Designing a helical minibinder against a Bacillota DUF1657 domain-containing protein

The site on this DUF1657 domain-containing protein from Bacillota posed a problem of mixed chemistry. Its helices presented a long stretch of aliphatic and aromatic side chains, interspersed with arginines and small polar residues. A binder had to cover the nonpolar surface without leaving polar groups buried and unpartnered. All structures and outcomes here came from computation, and none was measured by experiment.

Target sequence: MPGGDDSMTIASNVKQTLASLEGAKATMEMYGQISQEEGARQTFRRNAQRLEEVLELLRQRLQTLELEEPQYKGF

Starting design: MSLKELKKEMKKKAKKILSELVKAAKQLVEIVKDLIDEIEEKVGSDPIKAMAKQLGRNELKEIKIAIADLKKEEAELEEEE

Structure prediction before any mutation:
């Protein structure tokens, strides 16, 4: 187990996952613009919005962790 | 408040926030699972269907790894030292 650097590792891992999901959301938004079928475009746009809603929750929790528990600030 | 009590209070707050992160990540798992199912059901012959499903599966894998890491950190706070 990393000793005093556990907070850097866990915060970094969560931030990397957030970044990956933000990229996936952007890709879904692109699919919502370029898909040939209206049903497909709506499906991608609707699900990009669902992702954003939970991503915002995750961002807020991570911000709270870093602000209130500085030992977890990764970067 | 004593230094010992302050450390205990900070540890309690950290455990609560980690637990809330796990809950949010589990909601993401369910949303991505539902997204993959909806793509399968609602996206017809569009050539990006397979790419979109694979994107969802890749994200599901990443979220599950993050959940495991958060749970490990949460458990380590309880066992600390």
């Amino acid at each position: 187990m990393p000793g005093g650097d556990d907070s850097m590792t866990i915060a970094s891992n969560v931030k990397q996952t957030l970044a990956s999901l933000e990229g996936a959301k952007a890709t879904m938004e692109m699919y919502g613009q370029i898909s040939q079928e209206e049903g497909a475009r709506q499906t991608f746009r609707r699900n990009a919005q669902r992702l954003e809603e939970v991503l915002e929750l995750l961002r807020q929790r991570l911000q709270t962790l870093e602000l209130e528990e500085p030992q977890y600030k990764g970067f | 408040m004593s230094l010992k009590e302050l450390k205990k209070e900070m540890k309690k707050k950290a455990k609560k926030i980690l637990s809330e992160l796990v809950k949010a990540a589990k909601q993401l798992v369910e949303i991505v699972k539902d997204l993959i199912d909806e793509i399968e059901e609602k996206v017809g012959s569009d050539p990006i269907k397979a790419m979109a499903k694979q994107l969802g599966r890749n994200e599901l894998k990443e979220i599950k790894i993050a959940i495991a890491d958060l749970k490990k950190e949460e458990a380590e706070l309880e066992e600390e030292e």

The 81-residue binder laid two helices, joined by a short loop, along the site. Every substitution was made in the binder, and each mutant was compared with the current lead, initially the starting design.

The mutant with Ile39→Phe and Glu62→Leu was predicted to be a far weaker hit than the current lead. Phe39, in the first helix, kept isoleucine's contact with target Phe44 and added Thr43, while position 62, in the second, only grazed target Thr17 and Ser20 either way. Binder Ala24 lost target Leu57, and binder Leu55 lost target Met28. The cost could not be assigned to either substitution alone.

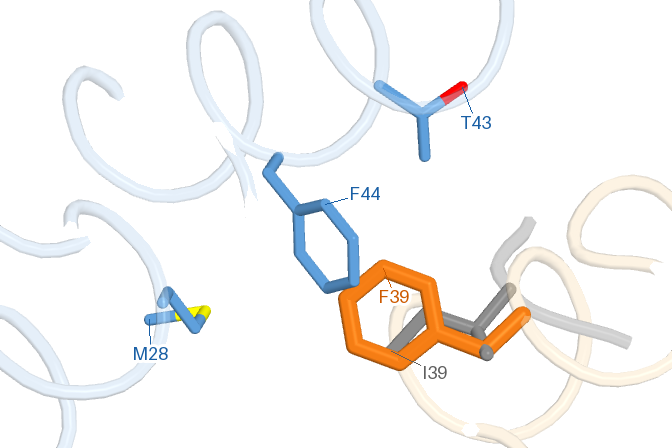
Ile39→Phe near target Met28, Thr43 and Phe44, with the old side chain gray, the new one orange and target residues blue, as in all close-ups. Each close-up shows one of several predicted models, with close polar atoms joined by dashes; only those that persist from model to model count as bonds in the text.

Carrying Leu55→Trp and Glu59→Ile, the binder was greatly impaired in predicted binding. Both positions lay in the second helix. Trp55 still touched target Ala24 and Thr27 but no longer Met28. Glu59 had hydrogen-bonded to target Ser20 and rested against Leu21 and Ala24, whereas isoleucine retained only Ala24. Despite new contacts on the first helix, the larger ring, the lost polar partner or both apparently spoiled the fit.

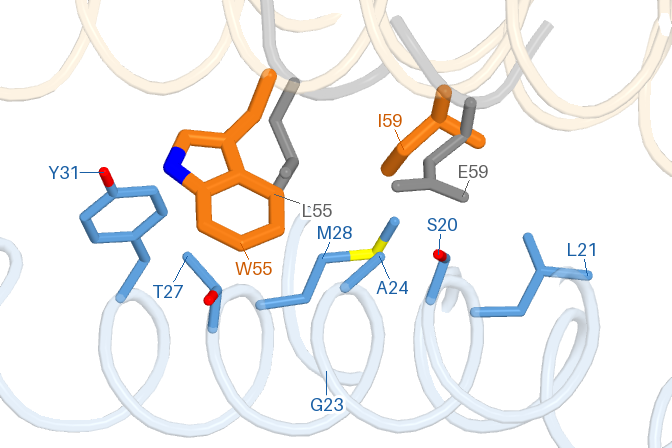
Leu55→Trp and Glu59→Ile among target Ser20, Leu21, Ala24, Thr27 and Met28.

With Leu21→Met and Asp69→Leu, the modelled interaction was reinforced. Met21, in the first helix, kept leucine's contacts with target Arg61 and Leu62 and also reached Val14 and Leu58, plausibly because its chain is longer and more flexible. In the second helix, Leu69 replaced a hydrogen bond to target Asn13 with packing against that residue. This mutant became the current lead, with both substitutions carried forward.

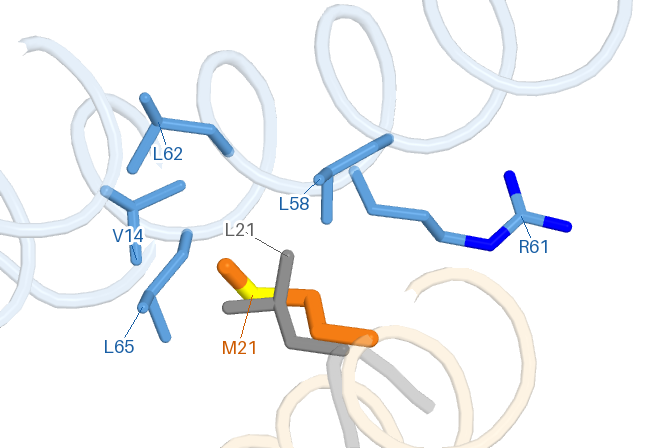
Leu21→Met beside target Val14, Leu58, Arg61, Leu62 and Leu65.

The Glu59→His mutant was computed to be a much weaker hit than the current lead. Like glutamate, histidine hydrogen-bonded to target Ser20 and lay against Leu21 and Ala24, so the contacts did not explain the loss. Glutamate's charge or flexibility may have mattered beyond the bond itself.

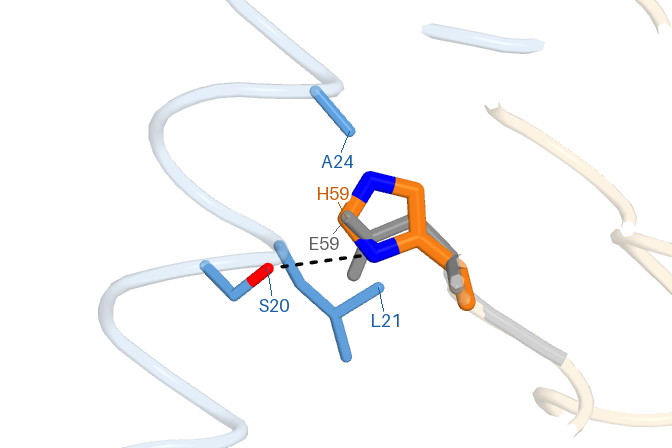
Glu59→His beside target Ser20, Leu21 and Ala24.

Bearing Leu28→Glu and Glu62→Leu, the binder was expected to bind far less well. Leu28, in the first helix, had sat against target Val54 and Leu55. Glutamate instead lay among target Leu21, Leu51 and Val54, where a carboxylate would shed water with little compensation. In the current lead, binder Glu62 had a hydrogen bond to target Ser20, and leucine made no lasting contact in its place. Either change could have been responsible.

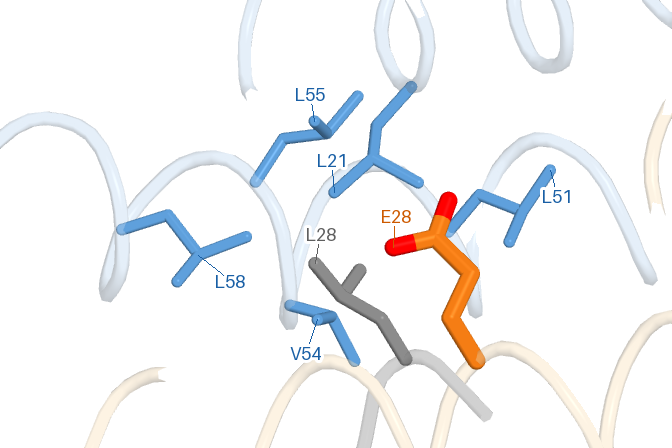
Leu28→Glu among target Leu21, Leu51, Val54, Leu55 and Leu58.

Leu35→Gln together with Glu62→Ser severely undermined the predicted interaction. Gln35, in the first helix, kept leucine's contacts with target Met28 and Asn47 and added Phe44, but brought a polar amide into largely nonpolar surroundings. Ser62, perhaps too short to reach, lost the bond to target Ser20. The two effects could not be separated.

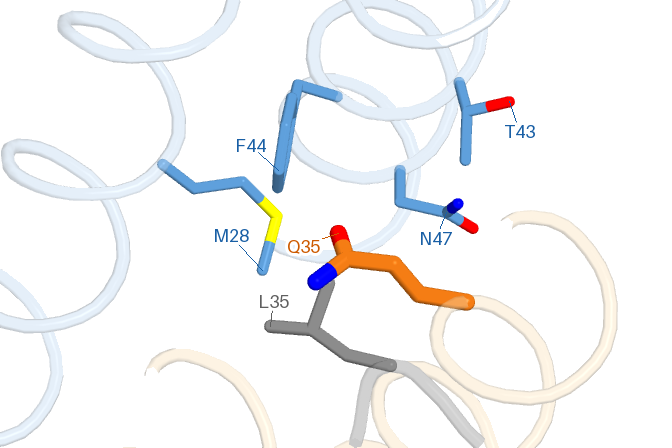
Leu35→Gln beside target Met28, Thr43, Phe44 and Asn47.

The binder with Lys11→Arg and Leu77→Ala was a stronger predicted hit than the current lead. Position 11, in the first helix, made no persistent target contact with either side chain, and position 77, in the second, only brushed target Tyr72 before and after. Binder Asp46 gained a hydrogen bond to the backbone of target Gln36, but the contacts gave no clear reason for the improvement. Both substitutions were carried forward in the new current lead.

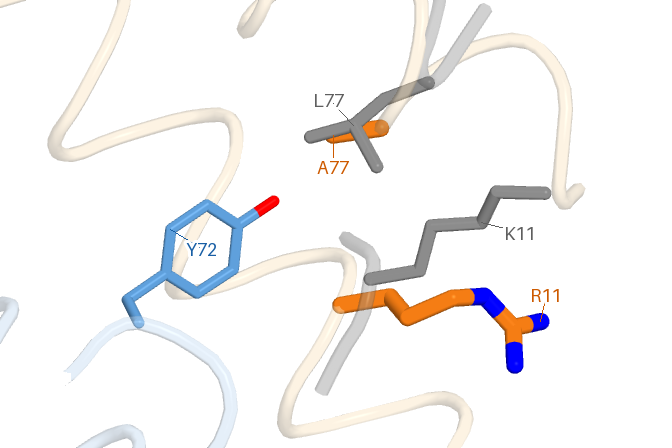
Leu77→Ala and Lys11→Arg, shown with target Tyr72.

Carrying Glu20→Asp and Glu73→Arg, the binder was essentially unchanged in computed binding. The shorter acid at position 20, in the first helix, preserved the salt bridge and packing with target Arg61. Arg73, in the second helix, still met target Ile10 and Tyr72 and added Phe75. Tolerance of this charge reversal suggested that position 73 worked mainly through the hydrocarbon part of its side chain. Neither substitution was kept.

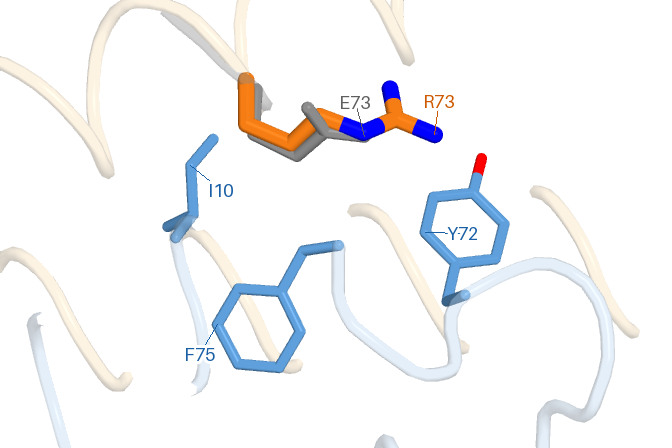
Glu73→Arg beside target Ile10, Tyr72 and Phe75.

With Glu62→Leu alone, the modelled interaction was badly undermined. Leucine gave up the hydrogen bond to target Ser20 and settled against Thr17. The binder shifted on the target, with binder Met21 losing target Arg61 and Leu62. Glu62 therefore seemed to help hold the binder in position, although its contact with Ser20 varied between models. This substitution might have accounted for the losses in both earlier mutants that contained it.

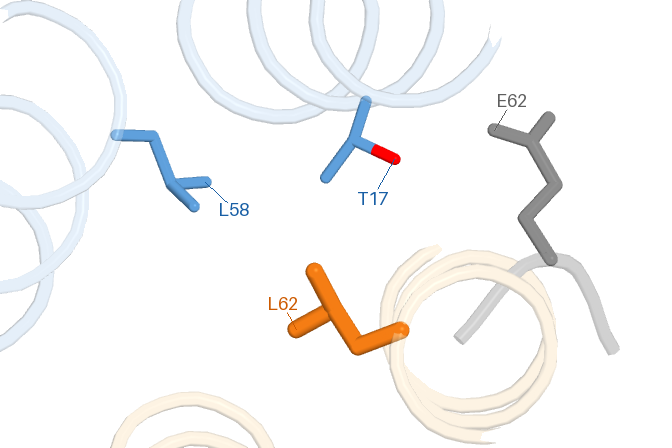
Glu62→Leu with target Thr17 and Leu58, the previous binder superposed on the new pose.

The Glu20→Asn mutant was predicted to be a weaker hit than the current lead. Glutamate had formed a salt bridge with target Arg61 and lain along its side chain, whereas the neutral amide hardly reached it. Since the similarly sized aspartate had kept that bridge, the missing charge was the likely cause.

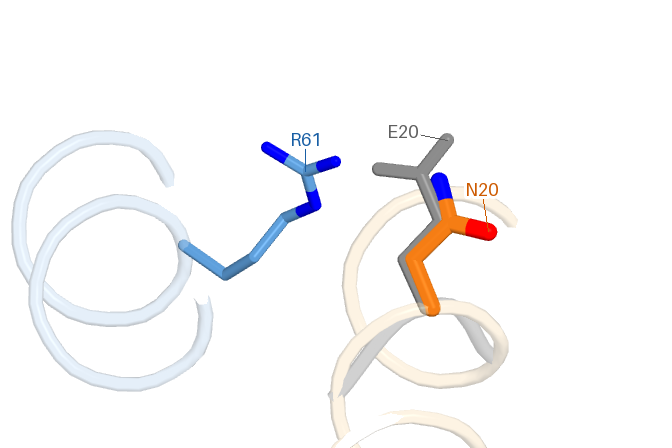
Glu20→Asn beside target Arg61.

With Ile31→Ser and Leu69→His in place, the binder fared far worse in the prediction, and no reliable binding arrangement emerged. Ile31, in the first helix, had covered target Arg50, Leu51 and Val54, and Leu69 had rested on target Ile10 and Asn13. Making both positions polar presumably removed nonpolar support from both helices, but the new contacts could not be assessed.

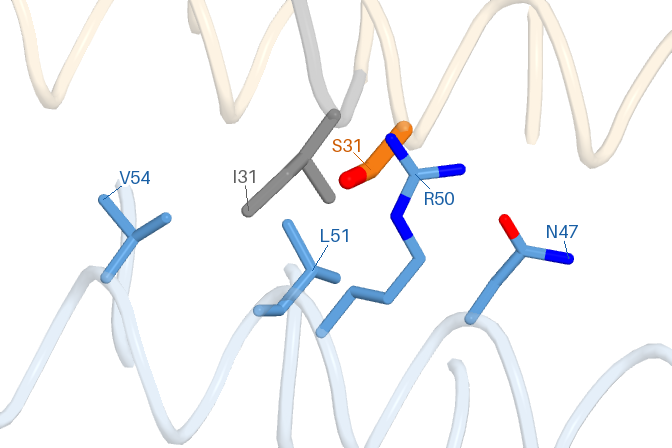
Ile31→Ser with target Asn47, Arg50, Leu51 and Val54.

Glu38→Gln combined with Ile48→Leu undermined the computed interaction. Gln38, late in the first helix, kept the hydrogen bond to target Asn47 but lost the salt bridge with Arg46 and the contact with Thr43. Early in the second helix, Leu48 still touched target Tyr31 and Ile34 but exchanged Phe44 for Ser35. Both substitutions were conservative, yet each gave up an interaction that could have mattered.

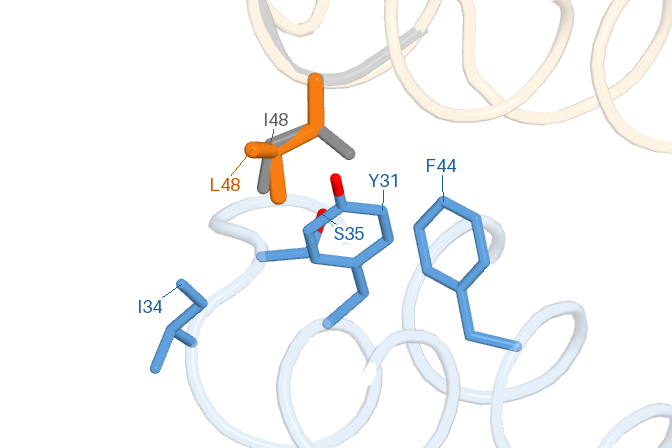
Ile48→Leu among target Tyr31, Ile34, Ser35 and Phe44.

The mutant with Leu69→Asp, which restored the starting residue, was a weaker predicted hit than the current lead. Aspartate lost leucine's contacts with target Ile10 and Asn13 and only skimmed Thr17, and the binder shifted. This isolated a benefit of Leu69, probably from covering nonpolar surface, and was consistent with the poor result of the mutant containing His69.

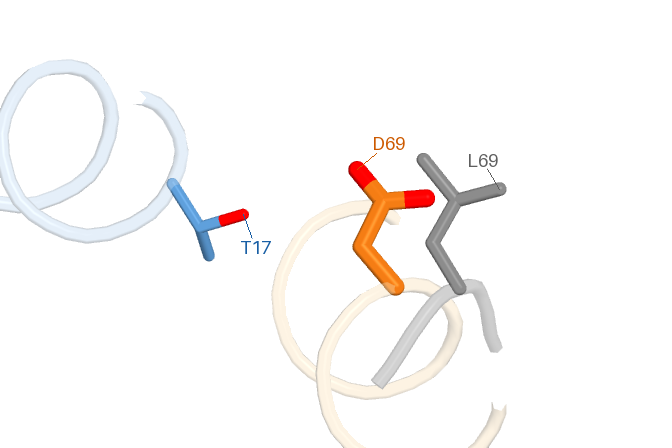
Leu69→Asp near target Thr17, the previous binder superposed on the new pose.

Carrying Glu59→Val, the binder was heavily impaired in modelled binding. The short, branched side chain touched only target Leu21, losing Ala24 and the hydrogen bond to Ser20. Together with the isoleucine and histidine mutants, this suggested that neither nonpolar contact nor a hydrogen bond was enough to replace a long, flexible acid here.

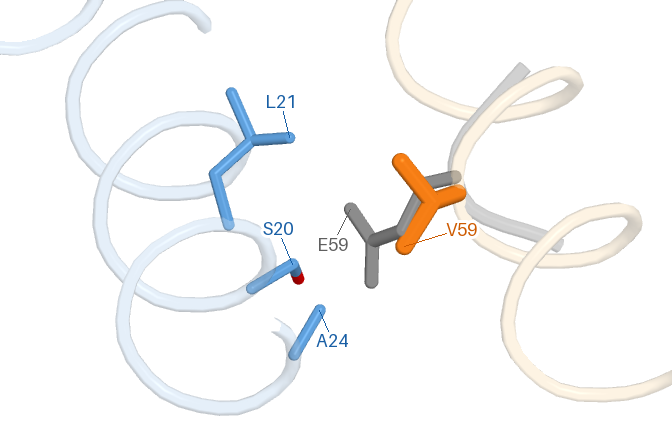
Glu59→Val beside target Ser20, Leu21 and Ala24.

With Met21→Tyr and Asp46→Glu, the predicted interaction was greatly undermined, and the binder could not be placed with confidence. Met21 had fitted against target Leu58, Arg61 and Leu62, while Asp46, in the loop, had touched target Ser35 and bonded to the Gln36 backbone. A rigid phenol may have been too bulky at position 21, though this pair alone could not establish that.

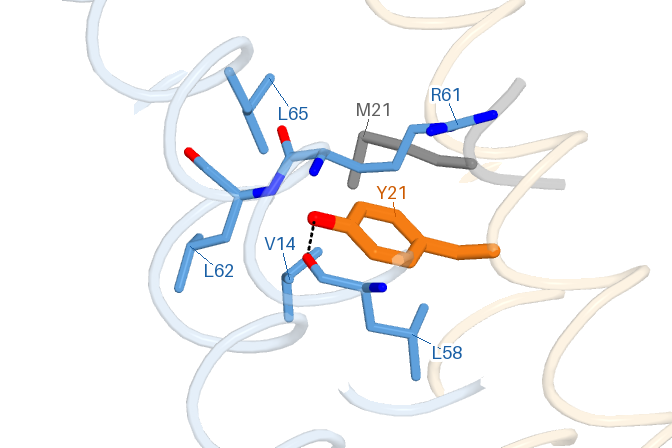
Met21→Tyr with target Val14, Leu58, Arg61, Leu62 and Leu65.

The Met21→Phe mutant was expected to be a far weaker hit than the current lead. The ring retained target Leu58, Arg61 and Leu62 and added Val14, but binder Ile17 and Glu20 no longer nestled against target Arg61, and binder Gln27 lost target Val54. As the tyrosine mutant had hinted, an aromatic ring here seemed to make its contacts at its neighbors' expense.

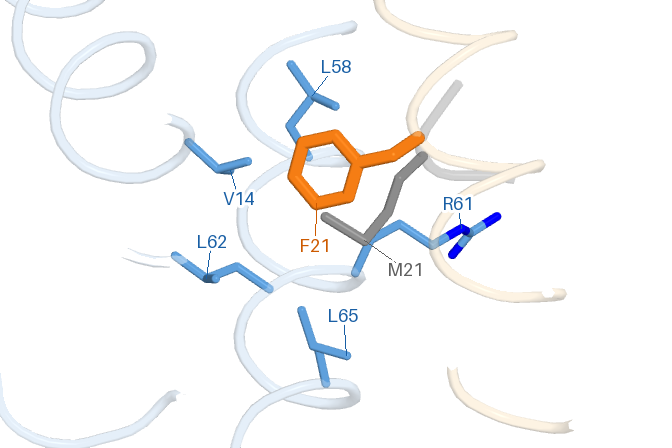
Met21→Phe among target Val14, Leu58, Arg61, Leu62 and Leu65.

Bearing Asp46→Thr, the binder was about equal to the current lead in predicted binding. Threonine lost the contact with target Ser35 and the bond to the Gln36 backbone, and found no stable replacement. An unfavorable approach between binder Lys42 and target Arg46 also disappeared. Either these changes offset each other or the loop contacts contributed little. The substitution was not kept.

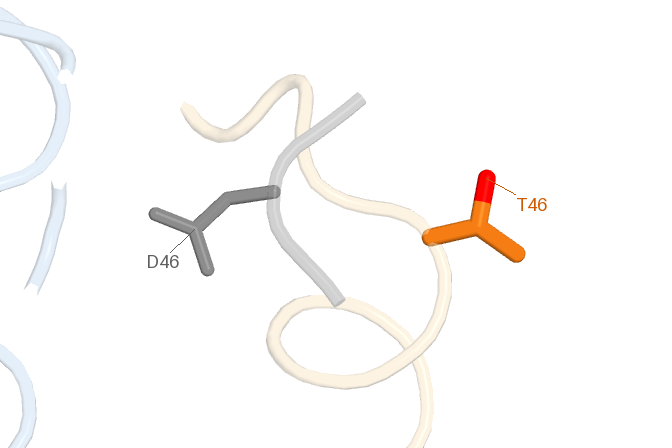
Asp46→Thr, the previous binder superposed on the new pose, with no target residue close enough to be drawn.

Leu35→Phe reinforced the modelled interaction. Phenylalanine kept leucine's contacts with target Met28 and Asn47 and extended to Phe44. Glutamine had reached the same residues in a much poorer mutant, albeit alongside Glu62→Ser, so the gain probably came from filling this space with a large nonpolar ring. This mutant became the current lead.

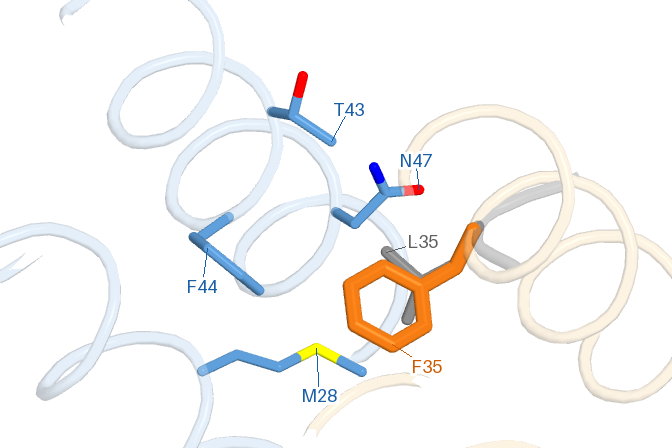
Leu35→Phe beside target Met28, Thr43, Phe44 and Asn47.

That mutant was the best design overall, combining Lys11→Arg, Leu21→Met, Leu35→Phe, Asp69→Leu and Leu77→Ala. Its interface was modelled with confidence, and it was predicted to bind far better than the starting design.

Final design: MSLKELKKEMRKKAKKILSEMVKAAKQLVEIVKDFIDEIEEKVGSDPIKAMAKQLGRNELKEIKIAIALLKKEEAEAEEEE

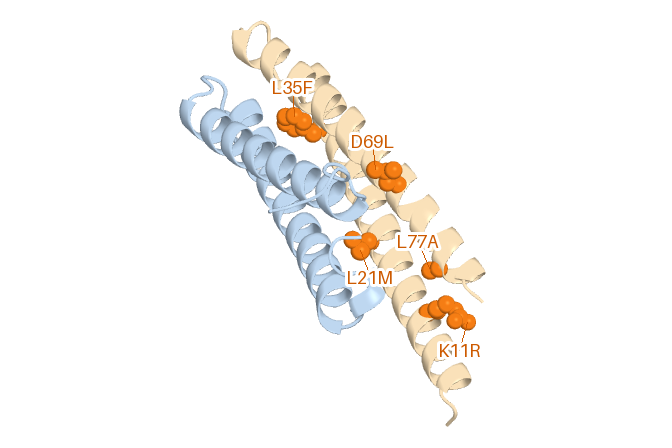
The whole final complex, with the target pale blue, the binder pale orange and side chains that differ from the start as orange spheres.

The predictions favored nonpolar side chains matched in shape to each part of this target. These were a flexible methionine at binder position 21 against target Leu58, Arg61 and Leu62, a phenylalanine at 35 against target Met28 and Phe44, and a leucine at 69 against target Ile10 and Asn13. Binder Leu28, Ile31, Ile48 and Leu55 also carried the interface, although they were changed only in pairs. Among polar residues, the predictions favored an acid at binder position 20 facing target Arg61, glutamates at 59 and 62 near target Ser20 and, less certainly, Glu38 facing target Arg46. Binder positions 46 and 73 appeared more tolerant.

The predictions argued against aromatic rings at binder position 21, aspartate at 69, loss of the charge at 20 and replacement of Glu59 or Glu62, with more tentative warnings against polar residues at 28, 31 and 35. Extra contacts alone were a poor guide: the favored side chains filled nonpolar space while leaving the surrounding salt bridges and hydrogen bonds largely intact.